The binder covers a stretch of short strands and connecting loops on a Psychrobacter phage tail assembly protein, and reaches a helix near its C-terminus. This surface mixes acidic side chains with prolines and small hydrophobic patches. Every structure and binding outcome here is predicted, and none has been measured.

Target: MSKDTSAATIEELKEKDDATAPPALPINPDIETVEFDNPIIRGNLTIAEVNINKPKTGALRGLSLADLLKLDVDTVIKLVPRVSTPPLTENEVAALDPADFLSISTAVVGFFASKDQRAKARQEAETAKAEASPTA

Starting antibody Fv: VH: EVQLVESGGGLVQPGGSLRLSCAASGFTYSYIAIHWVRKAPGKGLEWVARIILGSGNTRYADSVKGRFTISADTSKNTAYLQMNSLRAEDTAVYYCSRNRGDDAGLLAYWGQGTLVTVSS VL: DIQMTQSPSSLSASVGDRVTITCRASQDIRIVLAWYQEKPGKAPKLLIYSADTLESGVPSRFSGSRSGTDFTLTISSLQPEDFATYYCQQGYRLPLTFGQGTKVEIK

Backbone model:
């Protein structure tokens, strides 16, 4: 069993609540979430979004980096199962709506930019989400 | 057994701020989404916000965008909802909820809720 | 946004009655629909997910079904502990949305 978090959480929260800003988001720049417009249905399980992990060189074995950078469909279908959480199958990747397939392909290829470039792009995207909506 | 405990609710004036916490008994990997859902007096359930652990990806209901911020500290197994510029219509019991398995939108585990009252 | 229209808003029934609650999605959500039970002072409890899959530990008198965008929760023989408010929820796309709820009262 884990810790008794009730009492410790209260004291820790008070130390952190200096009234100005929320805690920083726990962002890992080597993980990108892709939300599907058309979820994958796997029996009684729905996968409406996945995390794509930055491929290490070993995950690229048997694949052409040039083909990946060109968004070659067969290359993406083979790579995504190796780097998705939850892990997708090749058949599931092949059956994605084309817009969702493009989103996942873009997430994978985006990891080849520098960490600073990815952090800036992510921050700009999160700022746009937070600012996009009119009041309800 | 998965348990979620909310805290931080209370009485606040319009325009004020509160920070809610959701303490979890152990995060289980591989894919974890933490949601906030609220229930206003005399009304039904309304989804408020969600964060995906790891990536930090967030989404918000239109009614709270720009005013509320969801965050998490995995070292403390705790998610937070920072609520700013509070309005009377934000008065509700706030629940945190966590997905089960690989379905991020399946609200399988719920805390008991914390009451937020926004009133002069 | 996907709107969930739930009916009726309330109903009264006797122990042993068959109770049916319906929920209609404003667009196709395939099977991605869950049902929750809420009792006063307690958190919502998941009953059914993926339209017709019963959550572990939930009594078999609860069942769900789907016809297109119409979804049904059925309680085959109402028990005293089933006095509660029931909500449907779609998980197909964000924002997650709930029906307005159905309060089941025992006569």
């Amino acid at each position: 069993m884990s810790k008794d978090t009730s009492a410790a959480t209260i004291e820790e929260l008070k130390e952190k609540d200096d009234a100005t800003a929320p805690p920083a988001l726990p962002i890992n720049p080597d993980i990108e979430t892709v939300e599907f417009d058309n979820p994958i249905i796997r029996g009684n399980l729905t996968i409406a979004e996945v995390n794509i992990n930055k491929p290490k060189t070993g995950a690229l074995r048997g694949l052409s980096l040039a083909d990946l950078l060109k968004l070659d469909v067969d290359t993406v279908i083979k790579l995504v199962p190796r780097v998705s959480t939850p892990p997708l199958t090749e058949n599931e990747v092949a059956a994605l709506d084309p817009a969702d397939f493009l989103s996942i392909s873009t997430a994978v290829v985006g990891f080849f930019a520098s960490k600073d470039q990815r952090a800036k792009a992510r921050q700009e995207a999160e700022t746009a989400k937070a600012e996009a909506s009119p009041t309800a | 057994e998965v348990q979620l405990v909310e805290s931080g609710g209370g009485l606040v004036q319009p325009g004020g701020s509160l920070r809610l916490s959701c303490a979890a008994s152990g995060f289980t990997y591989s894919y974890i989404a933490i949601h906030w859902v609220r229930k206003a007096p005399g009304k039904g359930l309304e989804w408020v916000a969600r964060i995906i652990l790891g990536s930090g990806n967030t989404r918000y209901a239109d009614s709270v965008k720009g005013r509320f911020t969801i965050s998490a500290d995995t070292s403390k197994n705790t998610a937070y909802l920072q609520m700013n510029s509070l309005r009377a219509e934000d008065t509700a019991v706030y629940y945190c909820s966590r997905n089960r398995g690989d379905d991020a939108g399946l609200l399988a585990y719920w805390g008991q809720g914390t009451l937020v009252t926004v009133s002069s | 946004d996907i709107q969930m229209t739930q009916s009726p808003s309330s109903l009264s029934a006797s122990v042993g009655d068959r109770v049916t609650i319906t929920c209609r999605a404003s667009q196709d959500i395939r099977i991605v629909l869950a049902w929750y039970q809420e009792k006063p002072g307690k958190a919502p409890k998941l009953l059914i997910y993926s339209a017709d899959t019963l959550e572990s530990g939930v009594p078999s008198r609860f069942s769900g079904s789907r016809s297109g965008t119409d979804f049904t929760l059925t309680i085959s023989s109402l028990q005293p502990e089933d006095f509660a408010t029931y909500y449907c929820q779609q998980g197909y796309r964000l924002p997650l949305t709930f029906g307005q709820g159905t309060k089941v009262e025992i006569k």

Binder residues are labelled HC (heavy chain) or LC (light chain) and numbered sequentially along each chain.

## Candidate 1: LC Tyr49

LC p.Tyr49Thr replaces a framework ring that rests against target Asn44. Engineered into the starting design, it greatly loosens predicted binding.

No reliable pose emerges. Threonine is probably too short to provide the same support, and the substitution is dropped.

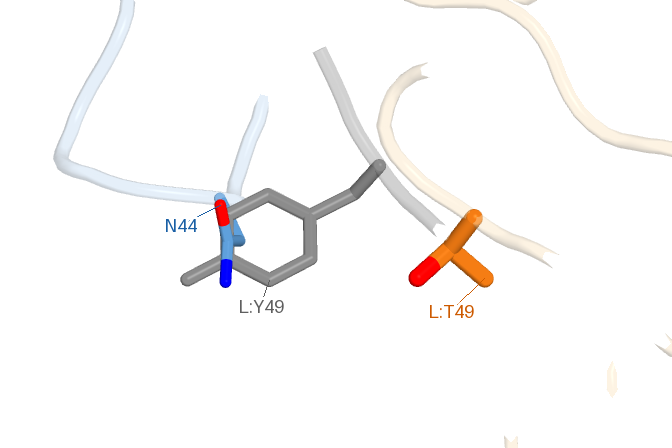
LC p.Tyr49Thr beside target Asn44, with the old side chain gray, the new one orange and target residues blue. These views use one predicted model apiece and draw its polar contacts as dashes; the discussion ignores those that don't recur across predictions.

## Candidate 2: HC Ile52

HC p.Ile52Thr changes a CDR-H2 residue that grazes target Thr33, Glu49 and Asn51. Following this substitution, predicted binding is reduced.

Threonine loses the touch on Thr33, although HC Tyr31 gains a hydrogen bond to target Glu49. Isoleucine may fill this space better, and it stays.

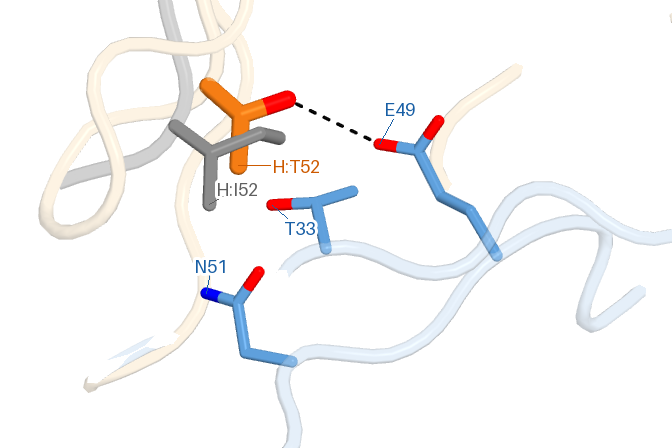
HC p.Ile52Thr with target Thr33, Glu49 and Asn51.

## Candidate 3: LC Thr53 and Arg93

In LC p.Thr53Arg + p.Arg93Leu, the original threonine sits against target Asn44, while the arginine hydrogen-bonds to the backbone of target Asp37. The predicted effect is much weaker binding.

The complex cannot be placed confidently, and neither change is kept. Crowding at Asn44 or losing the hydrogen bond could each be responsible.

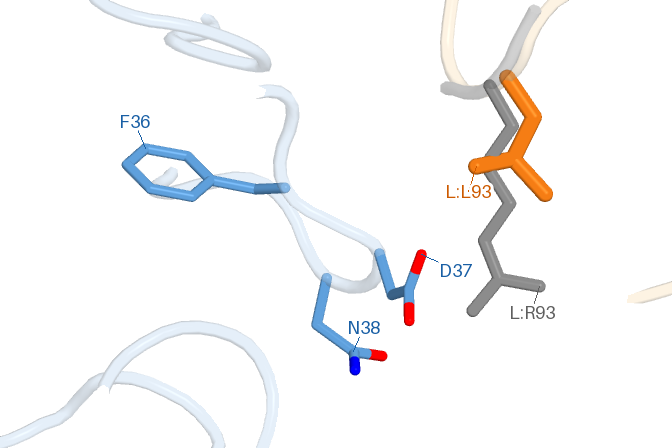
LC p.Arg93Leu laid onto the earlier pose, with target Phe36, Asp37 and Asn38.

## Candidate 4: HC Gly56 and Arg59

HC p.Gly56Leu + p.Arg59Tyr replaces a glycine brushing target Leu25 and an arginine that salt-bridges target Glu35 and lies against Lys129. For this pair, modelled binding worsens sharply.

There is no dependable pose, and both are discarded. Tyrosine cannot supply the salt bridge, and leucine might strain the loop, but their effects cannot be separated.

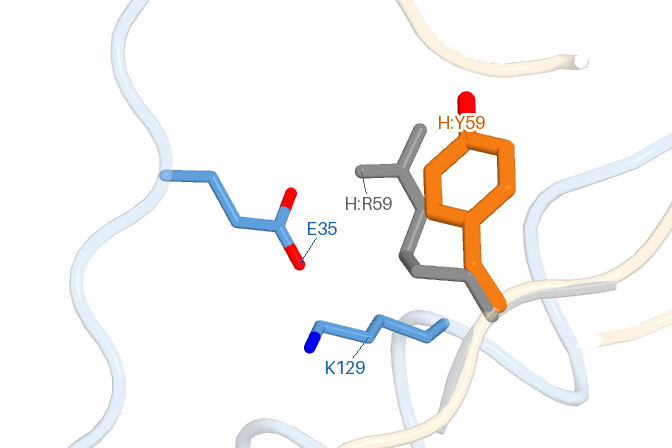
HC p.Arg59Tyr laid onto the earlier pose, with target Glu35 and Lys129.

## Candidate 5: HC Gly105

HC p.Gly105Leu adds a side chain at a CDR-H3 position with no consistent target contact. Engineered into the starting design, it tightens predicted binding.

Leucine settles against target Ala48, plausibly filling empty space with hydrophobic surface. The HC Tyr31 bond to target Glu49 also appears, though it did not rescue candidate 2. This becomes the best design so far.

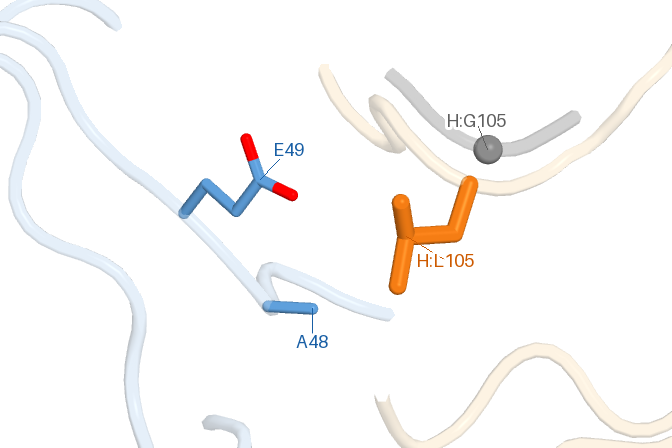
HC p.Gly105Leu with target Ala48 and Glu49.

## Candidate 6: HC Asp103 and LC Gly91

HC p.Asp103Thr + LC p.Gly91Ala alters an aspartate resting on target Thr46 and a glycine skimming target Ala48. With both in place, computed binding is reduced.

The threonine touches both Leu45 and Thr46, while the alanine has no steady contact. These contacts do not explain the decline, and the pair is dropped.

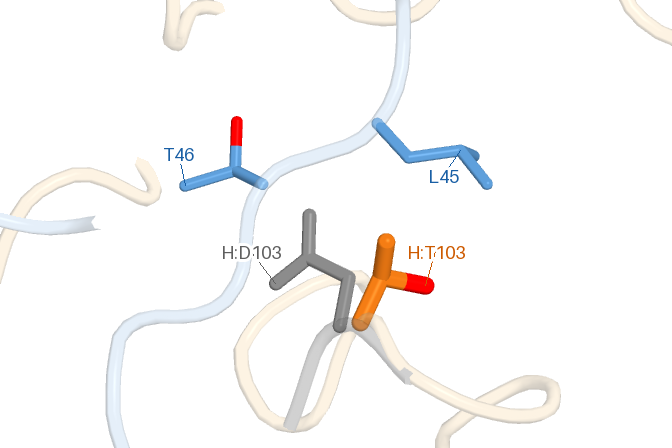
HC p.Asp103Thr with target Leu45 and Thr46, the old binder laid onto the new pose.

## Candidate 7: HC Asp102

HC p.Asp102Tyr replaces a CDR-H3 aspartate lying against target Pro86. The expected effect is stronger binding.

The pose shifts, and tyrosine spans target Leu45, Pro86 and Pro87. An aromatic ring probably suits this nonpolar patch better than a carboxylate does. It joins HC Leu105 in the best design so far.

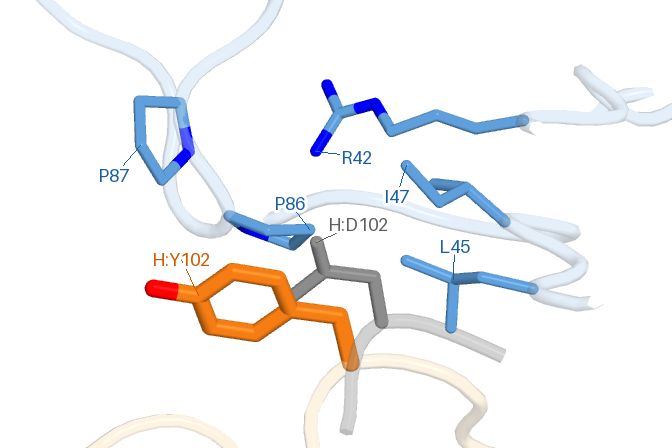
HC p.Asp102Tyr with target Leu45, Pro86, Pro87 and nearby residues.

## Candidate 8: LC Ser56

LC p.Ser56Leu changes a CDR-L2 residue that makes no lasting target contact. Here, predicted binding holds about level.

Although the pose moves, leucine finds no stable partner either, so the added hydrophobic surface apparently goes unused. Serine stays.

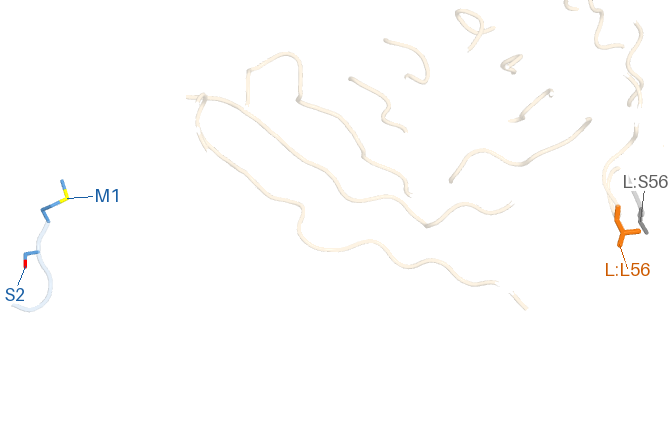
LC p.Ser56Leu with target Met1 and Ser2.

## Candidate 9: LC Tyr92

LC p.Tyr92Phe removes the hydroxyl from a residue that hydrogen-bonds to target Asn38 and leans on Pro39. Engineered into the best design so far, it roughly preserves predicted binding.

In a shifted pose, the ring still meets Pro39, but the hydrogen bond goes, as does the packing of LC Arg93 against target Asp37. The hydroxyl seems dispensable, but with no gain, tyrosine stays.

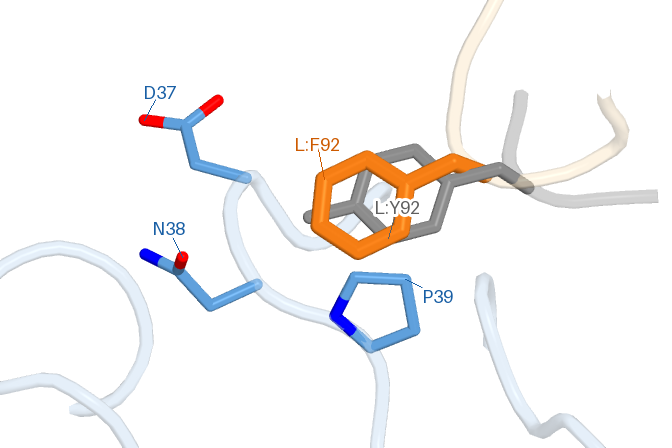
LC p.Tyr92Phe with target Asp37, Asn38 and Pro39.

## Candidate 10: HC Arg100 and LC Tyr92

HC p.Arg100Asn + LC p.Tyr92Thr replaces an arginine without steady target contact and the same tyrosine at target Asn38 and Pro39. Following these substitutions, modelled binding is greatly reduced.

The asparagine only grazes target Leu45, and the threonine only Pro39 and Ala48. As the pose shifts, LC Arg30 gains a hydrogen bond to the Pro39 backbone, but HC Tyr102 leaves Pro87 and LC Arg93 stops packing against Asp37. Given candidate 9, ring loss is a reasonable suspect, though the HC change may contribute. Neither is kept.

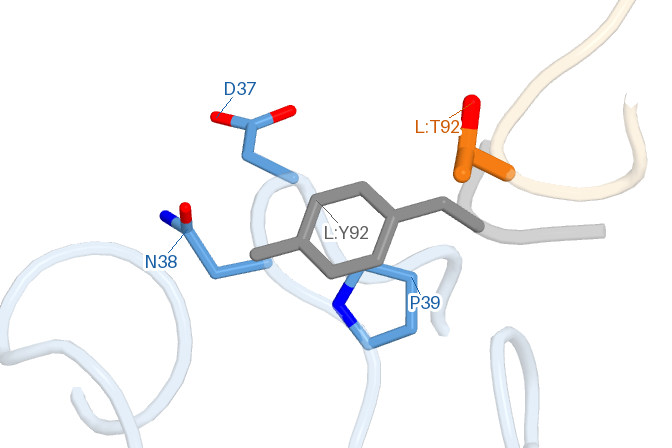
LC p.Tyr92Thr with target Asp37, Asn38 and Pro39.

## Candidate 11: LC Leu94

LC p.Leu94Met changes a CDR-L3 residue in light contact with target Glu35 and Glu49. Binding is predicted to be neither stronger nor weaker.

The pose adjusts and methionine lies against Glu35. Swapping one hydrophobic side chain for another probably offers these acids little, and leucine stays.

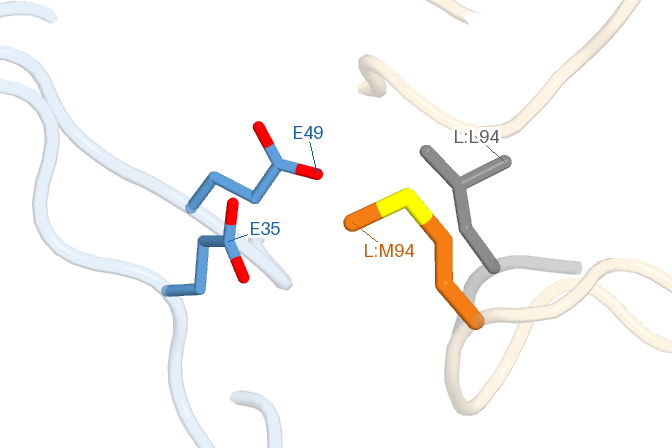
LC p.Leu94Met with target Glu35 and Glu49.

## Candidate 12: HC Gly54 and LC Ile31

HC p.Gly54Ala + LC p.Ile31Lys replaces a glycine brushing target Asn28 and Ile31, and an isoleucine resting on target Ile41. For this combination, predicted binding improves.

Alanine adds faint contacts with target Ile27 and Asn51, and lysine hydrogen-bonds to the backbone of target Gly43. The pose shifts, and HC Thr58 gains a hydrogen bond to target Glu126. The new polar contacts may help, but neither substitution can be credited alone. Both enter the best design so far.

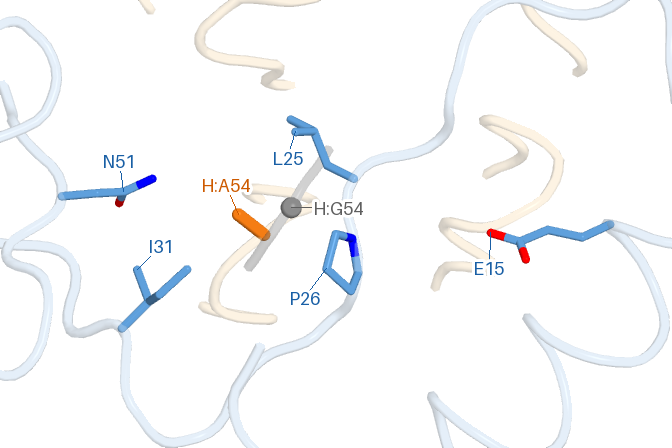
HC p.Gly54Ala with target Ile31, Asn51 and nearby residues.

## Candidate 13: LC Arg93

LC p.Arg93Lys replaces the arginine that lies against target Asp37 and hydrogen-bonds to its backbone. Engineered into the best design so far, it leaves predicted binding about the same.

Lysine forms a salt bridge with Asp37 instead, suggesting that either basic residue serves here. Arginine is retained.

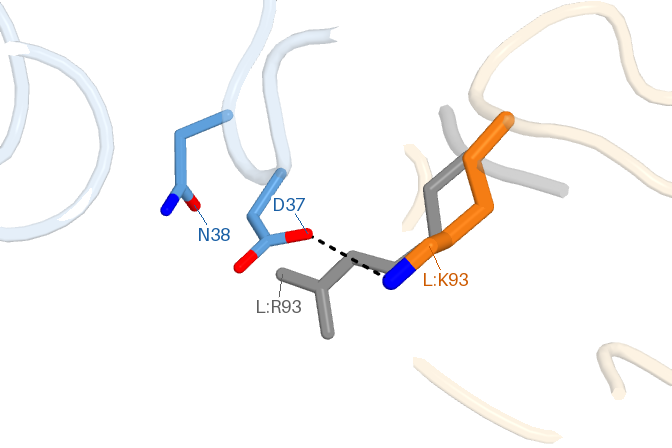
LC p.Arg93Lys with target Asp37 and Asn38.

## Candidate 14: HC Asp103 and LC Gly91

HC p.Asp103Lys + LC p.Gly91Lys changes the aspartate on target Thr46 and the glycine that now skims Thr46 and Ala48. Following these substitutions, computed binding is far weaker.

HC Lys103 meets target Leu45, while LC Lys91 finds no steady partner. The pose moves, separating HC Tyr31 from target Val50, LC Lys31 from Gly43 and LC Tyr49 from Asn44. Limited room at LC 91 or a preference for aspartate at HC 103 would fit both this and candidate 6. The pair is dropped.

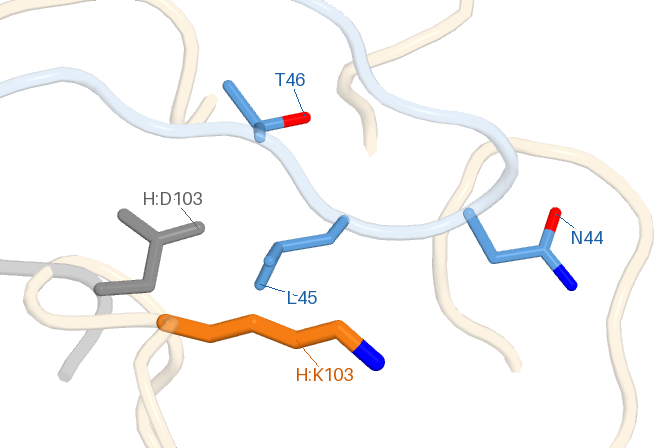
HC p.Asp103Lys with target Asn44, Leu45 and Thr46.

## The resulting design

Candidate 12 is the best overall, carrying HC p.Gly54Ala + p.Asp102Tyr + p.Gly105Leu and LC p.Ile31Lys. It is predicted to bind far better than the start, with a confidently modelled interface.

Final sequence: VH: EVQLVESGGGLVQPGGSLRLSCAASGFTYSYIAIHWVRKAPGKGLEWVARIILASGNTRYADSVKGRFTISADTSKNTAYLQMNSLRAEDTAVYYCSRNRGYDALLLAYWGQGTLVTVSS VL: DIQMTQSPSSLSASVGDRVTITCRASQDIRKVLAWYQEKPGKAPKLLIYSADTLESGVPSRFSGSRSGTDFTLTISSLQPEDFATYYCQQGYRLPLTFGQGTKVEIK

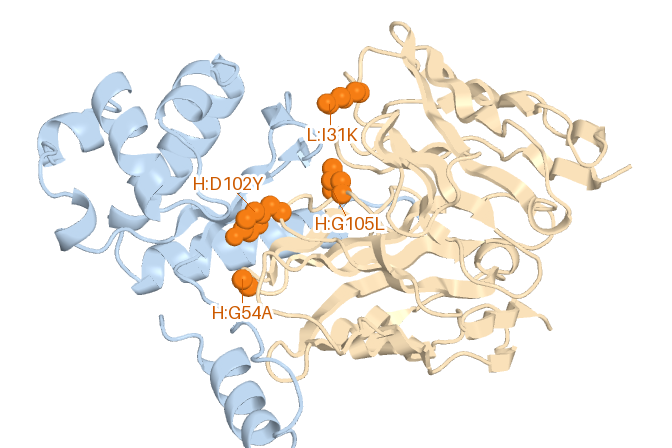
The final complex, with the target pale blue, the binder pale orange and side chains that differ from the start as orange spheres.

## What this target wants

The predictions favor nonpolar coverage from CDR-H3: an aromatic residue at HC 102 over target Leu45, Pro86 and Pro87, and leucine at HC 105 against Ala48. They also favor keeping LC Tyr49 against target Asn44, HC Ile52, and probably a ring at LC 92 on Pro39. HC Ala54 and LC Lys31 are supported as a pair.

The modelled interface also rests on HC Tyr31, spanning target Glu49 to Asn51, Thr85 and Pro86, and on basic residues facing acids: HC Arg50 at Glu35 and Glu49, HC Arg59 at Glu35, and arginine or lysine at LC 93 by Asp37.

The predictions argue against shrinking the LC rings, removing the positive charge at HC 59 or LC 93, and replacing HC Asp103 and LC Gly91 together, although only the LC Tyr49 case among these was tested alone. Extra hydrophobic bulk with nothing to touch, as at LC 56, brings no predicted gain.